# Residue replacements in a nanobody against a polyketide cyclase

The target was a polyketide cyclase from Flavobacteriaceae.

Target sequence: MKTLAKIALFFLPLIGLAQNPDKTFEVSILLETSPENAWNAITDFSNFNTWDTNVVAVKCPEDVRNNQICQMISNTGDIIEVELVERIENQSYTIRYKLSSGNFYVKRSLDNKDQLRFTETAWFTGISKKTFEKYKGDNYASLMKNRIQSFKSYLEKDFGK

Starting nanobody, numbered sequentially along the chain: QVQLQESGGGLVQAGDSLRLSCTTSGSTFSIYAVGWFRQAPGEEREFGASIFNDDLTFYADSVKGRFTISRDNAKNTVYLQMNSLKAEDTAVYYCAAIDKRSTDAFRRKKYWGQGTQVTVSS

All structures and binding effects described here were computed, not measured.

## Design 1: A105S

The first replacement added a hydroxyl to A105 in the binder's CDR3 loop, whose contacts were unknown because the starting nanobody could not be placed reliably. Predicted binding improved, and this design became the incumbent.

S105 hydrogen-bonded to the backbone of target E81 and K98 through both its side chain and its main chain, and rested against Y97 and K98. A small polar residue probably helped fasten the loop to these strands.

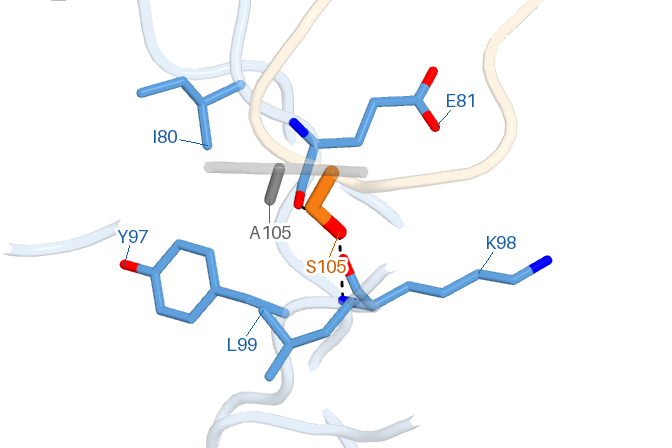
A105S beside target I80, E81, Y97, K98 and L99, with the old side chain gray, the new one orange and target residues blue. These views use one predicted model apiece and draw its polar contacts as dashes; only those that persist from model to model count as bonds in the text.

## Design 2: L56D and L107's introduction by R107L

In CDR2, L56 lay against target K59, while R107 in CDR3 only grazed target K134. The double replacement outperformed the incumbent in silico and was carried forward.

D56 formed a salt bridge with that same K59, and L107 made no lasting contact. Charge pairing was the likelier explanation, although neither replacement was tested alone.

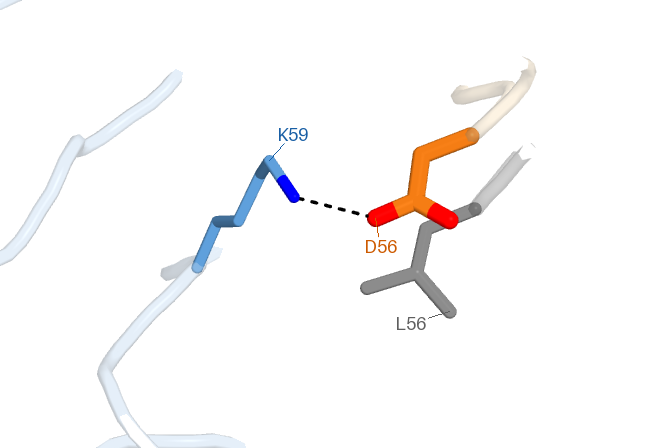
L56D beside target K59.

## Design 3: F52M and T103P

F52 in CDR2 contacted target K59, I73 and I79, and T103 in CDR3 brushed target K98, L99 and S100. With methionine and proline in their places, predicted binding was greatly reduced, and the incumbent stayed.

M52 reached only I79, P103 leaned on S100, and the salt bridge from binder D54 to target K59 disappeared. Losing the aromatic ring, stiffening the loop or both could have been responsible.

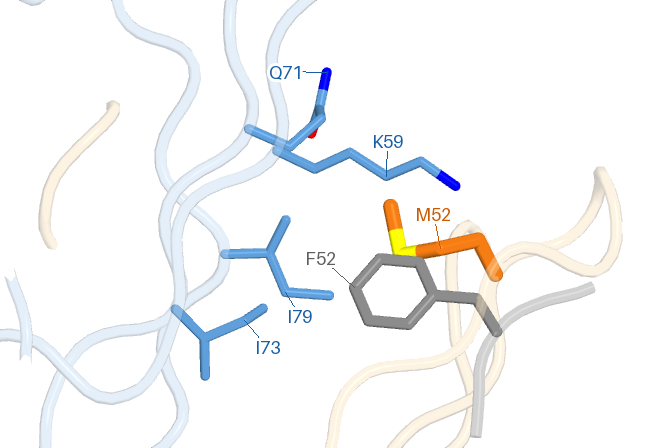
F52M with target K59, Q71, I73 and I79.

## Design 4: S105Y

Tyrosine replaced the binder serine whose hydroxyl bonded to the backbone of target E81 and K98. This design underperformed badly in silico and was dropped.

Y105 touched target I80, Y97, L99, F104 and K136, but the serine's side-chain bonds were gone, and binder F106 lost target I80 and Y97. The large ring apparently competed with its neighbor for space.

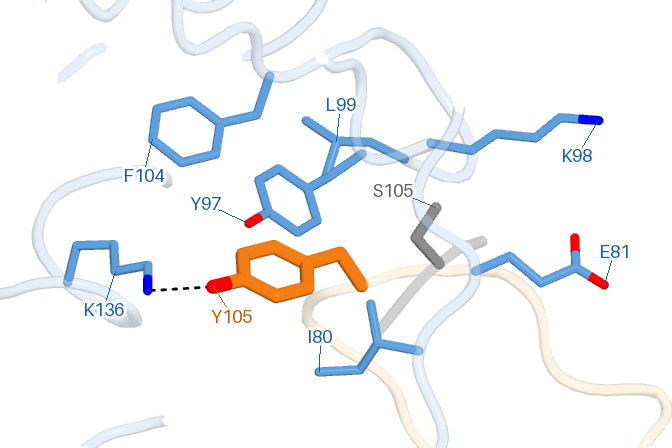
S105Y among target I80, E81, Y97, K98, L99, F104 and K136.

## Design 5: D56E

Binder D56, salt-bridged to target K59, was lengthened by one methylene. The result was expected to be a weaker binder, so aspartate remained.

E56 kept the bridge and also lay along the lysine, so the contacts did not explain the decline. A more flexible side chain may have cost more to immobilize.

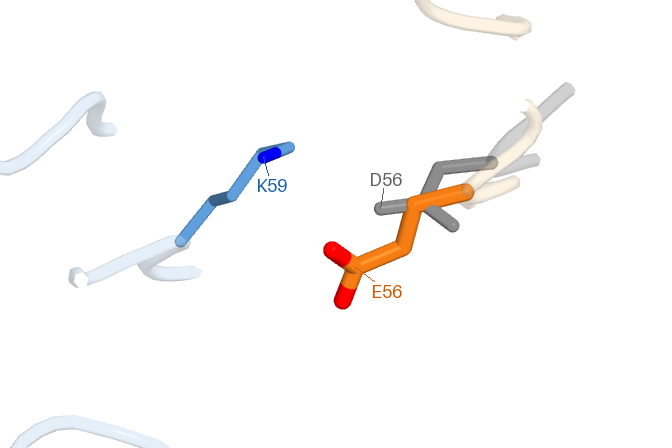
D56E next to target K59.

## Design 6: F106Y

This replacement added a hydroxyl to F106 in CDR3, which nestled among target I80, Y97, L99, Y135 and K136. Predicted binding was essentially unchanged, and the incumbent was retained.

Y106 touched the same residues, suggesting that the ring did the work and the hydroxyl was merely tolerated.

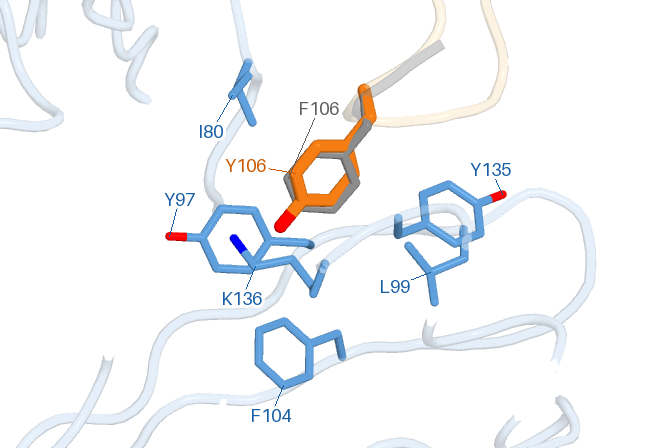
F106Y amid target I80, Y97, L99, F104, Y135 and K136.

## Design 7: F52M and F106T

Two binder rings were replaced together: F52, which met target K59, I73 and I79, and F106, which occupied the patch around target Y97 and Y135. The design fell far below the incumbent in predicted binding and was discarded.

No reliable binding arrangement emerged. Removing so much nonpolar surface was a plausible cause, but the two effects could not be separated.

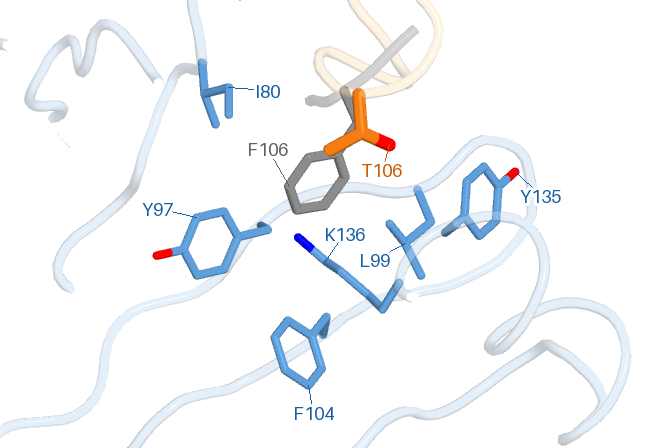
F106T shown with target I80, Y97, L99, F104, Y135 and K136.

## Design 8: A33I, I98Y and D104V

A33 in CDR1 skimmed target I79, and I98 in CDR3 pressed against it. Binder D104 touched target L99 and hydrogen-bonded to S100 and Y135. Replacing all three sharply reduced predicted binding, and none was kept.

Binder I33 and Y98 both contacted I79, with Y98 also bonding to the backbone of target G77, but binder Y32 and F52 lost their hold on I79. V104 made none of the aspartate's hydrogen bonds. Crowding and lost polar contacts may both have contributed.

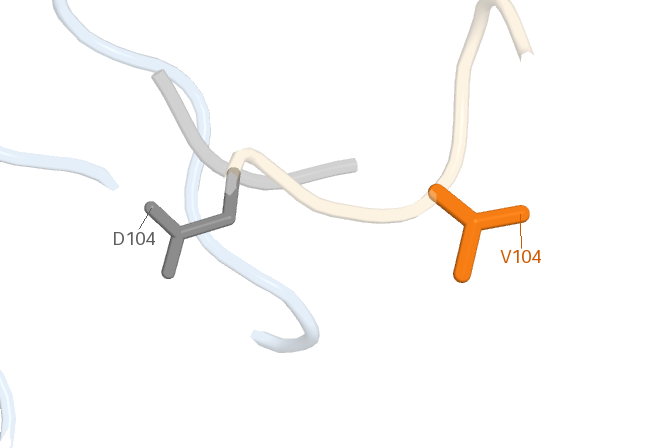
D104V with the old binder overlaid on the new pose and no target residue near enough to draw.

## Design 9: T103V

Binder T103, in only marginal contact with target K98, L99 and S100, exchanged its hydroxyl for a methyl group. The design underperformed in silico and was set aside.

V103 grazed the same residues, leaving no evident structural reason for the decline.

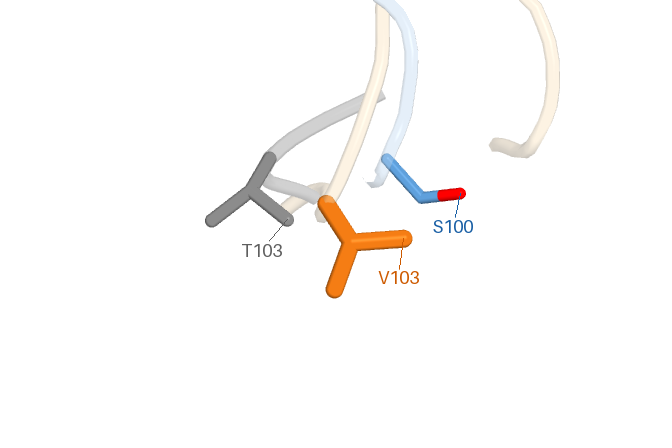
T103V near target S100.

## Design 10: Y32I

Isoleucine replaced Y32 in CDR1, which had rested on target I79. Expected to be a stronger binder, this design became the incumbent.

I32 only brushed target Q71 and I79, while binder S105 gained contact with target E81, and binder R108 with I79. The benefit may have been indirect, with a smaller side chain letting CDR3 settle closer.

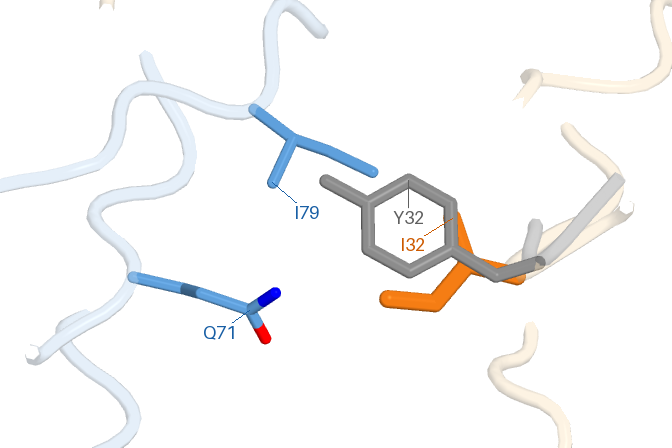
Y32I with target Q71 and I79.

## Design 11: D104G and S105T

Binder D104 touched target L99 and bonded to Y135, while S105 held the backbone of target E81 and K98. Predicted binding dropped steeply with glycine and threonine at these positions, and the incumbent stood.

G104 bonded through its backbone to target S100, and T105 lay against Y135 without the serine's hydrogen bonds. The loop seemed to have shifted, whether through glycine's flexibility or threonine's extra methyl.

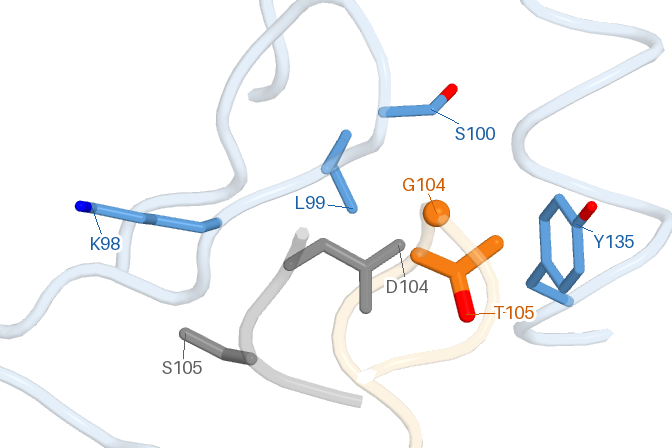
S105T and D104G near target K98, L99, S100 and Y135, with the old binder overlaid on the new pose.

## Design 12: S30R, I32L and F58Y

In CDR1, S30 had no persistent partner and I32 lightly touched target Q71 and I79. F58 in CDR2 covered target A57, K59 and I73. Together the replacements outperformed the incumbent in silico, and all were adopted.

L32 sat against I79, Y58 kept the phenylalanine's contacts, and R30 found no steady partner. Leucine's closer fit may have helped, but its share was not isolated.

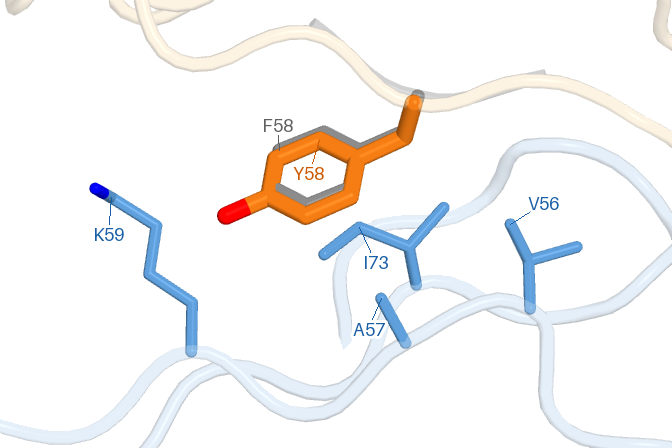
F58Y beside target V56, A57, K59 and I73.

## Design 13: F52Y and Y59L

Both replacements fell in CDR2, where F52 contacted target K59, I73 and I79, and Y59 just reached target V56. The design was expected to be a much weaker binder and went no further.

Y52 kept the ring's partners, L59 made no stable contact, and binder Y58 lost target K59. These modest changes did not clearly explain so large a decline or show which replacement caused it.

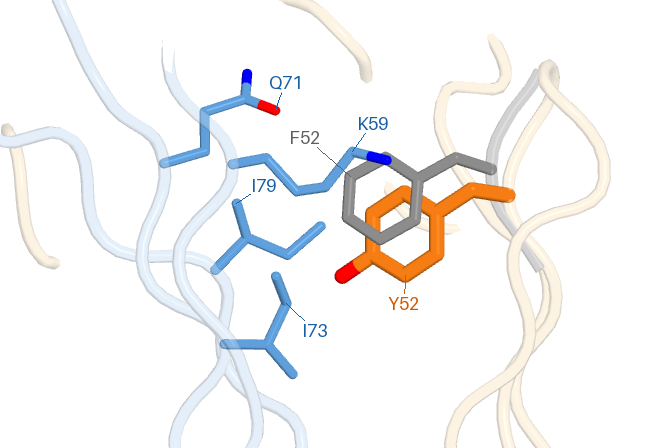
F52Y against target K59, Q71, I73 and I79.

## Design 14: T103G

Glycine removed the side chain of binder T103, which by now only skimmed target K98. Predicted binding stayed about level, so threonine remained.

G103 faintly touched target S100, consistent with a position that contributed little directly.

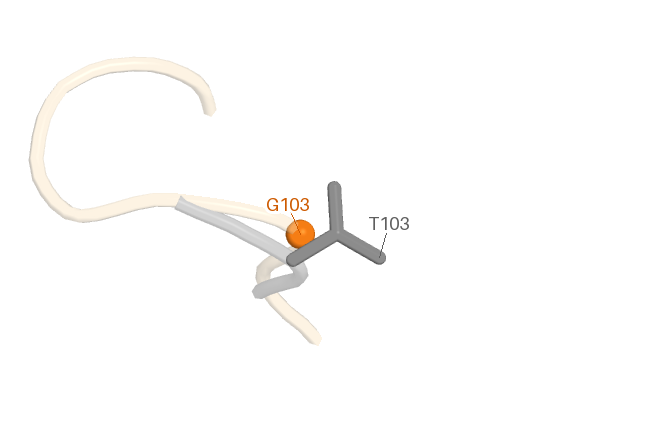
T103G, with no target residue close enough to draw.

## Design 15: T103V and L107R

Binder T103, at the fringe of target K98, became valine, while L107, now resting on target Y135, reverted to arginine. Predicted binding improved, giving a new incumbent.

V103 had no steady contact and R107 only grazed target S100 and Y135, so the contacts did not account for the gain. Because T103V alone had underperformed in design 9, the arginine or the intervening replacements probably mattered.

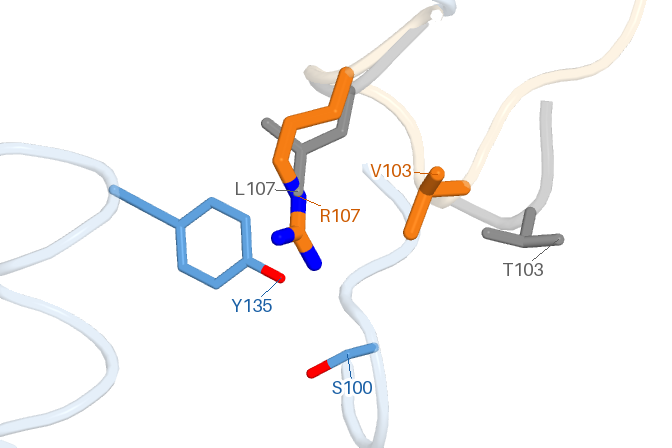
L107R and T103V with target S100 and Y135.

## Design 16: S105V

Valine replaced binder S105, still bonded to the backbone of target E81 and K98. In silico, the design underperformed by a wide margin, and serine was retained.

V105 touched target Y97, K98 and L99 but formed no hydrogen bonds with them. As with tyrosine and threonine, a bulkier residue seemed unable to reproduce serine's close fit to the strands.

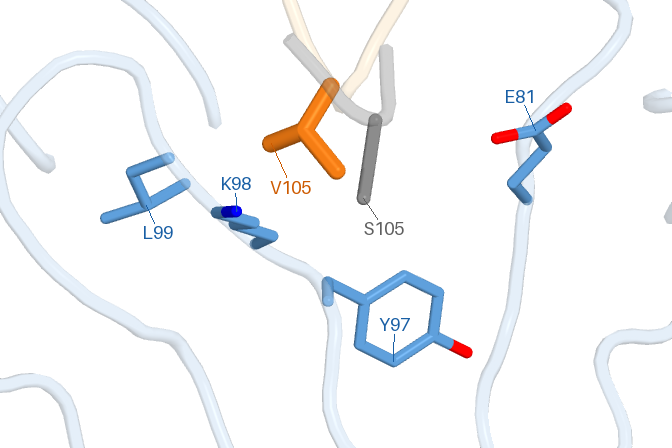
S105V beside target E81, Y97, K98 and L99.

## Design 17: Y58L

Leucine replaced binder Y58, whose ring spanned target A57, K59 and I73. Predicted binding was greatly reduced, leaving the incumbent in place.

L58 kept A57 and I73 but lost K59. A flat ring, whether phenylalanine or tyrosine, probably covered the lysine's hydrocarbon stem better than a branched chain could.

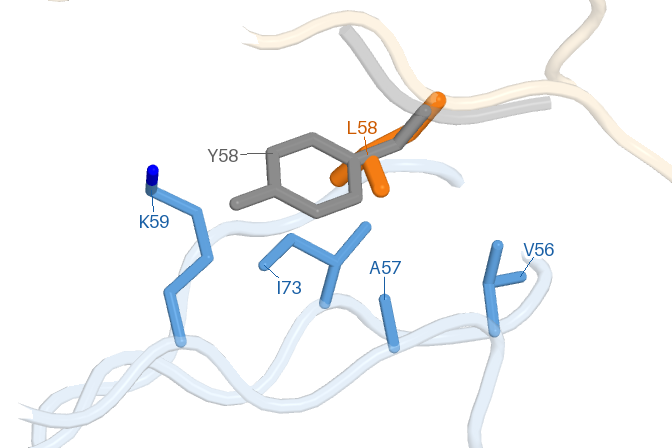
Y58L with target V56, A57, K59 and I73.

## The final design and what the predictions favored

Design 15 was the best overall, with predicted binding far above the start. It carried S30R, Y32L, L56D, F58Y, T103V and A105S, with position 107 back at arginine.

Final sequence: QVQLQESGGGLVQAGDSLRLSCTTSGSTFRILAVGWFRQAPGEEREFGASIFNDDDTYYADSVKGRFTISRDNAKNTVYLQMNSLKAEDTAVYYCAAIDKRSVDSFRRKKYWGQGTQVTVSS

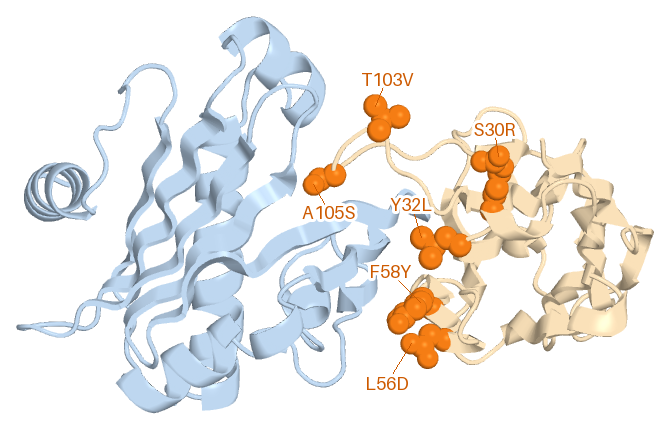
The final complex, with the target pale blue, the binder pale orange and side chains that differ from the start as orange spheres.

In CDR3, the predictions favored serine at 105 to bond with the backbone of target E81 and K98, and an aromatic ring at 106 against target I80, Y97, L99, Y135 and K136. Around them, binder D104 bonded to target Y135, while R108 and K110 paired with target E81 and D78, respectively.

In CDR2, they favored surrounding target K59 with acids and rings: D54, aspartate over glutamate at 56, phenylalanine at 52 and an aromatic residue at 58. Binder L32 and I98 supplied aliphatic contact with target I79, and the unvaried framework residues F37 and F47 covered target G77.

The predictions argued against enlarging residue 105 or removing the ring at 58. Changes to binder F52 or D104 also looked best avoided, although these were tested only alongside other replacements.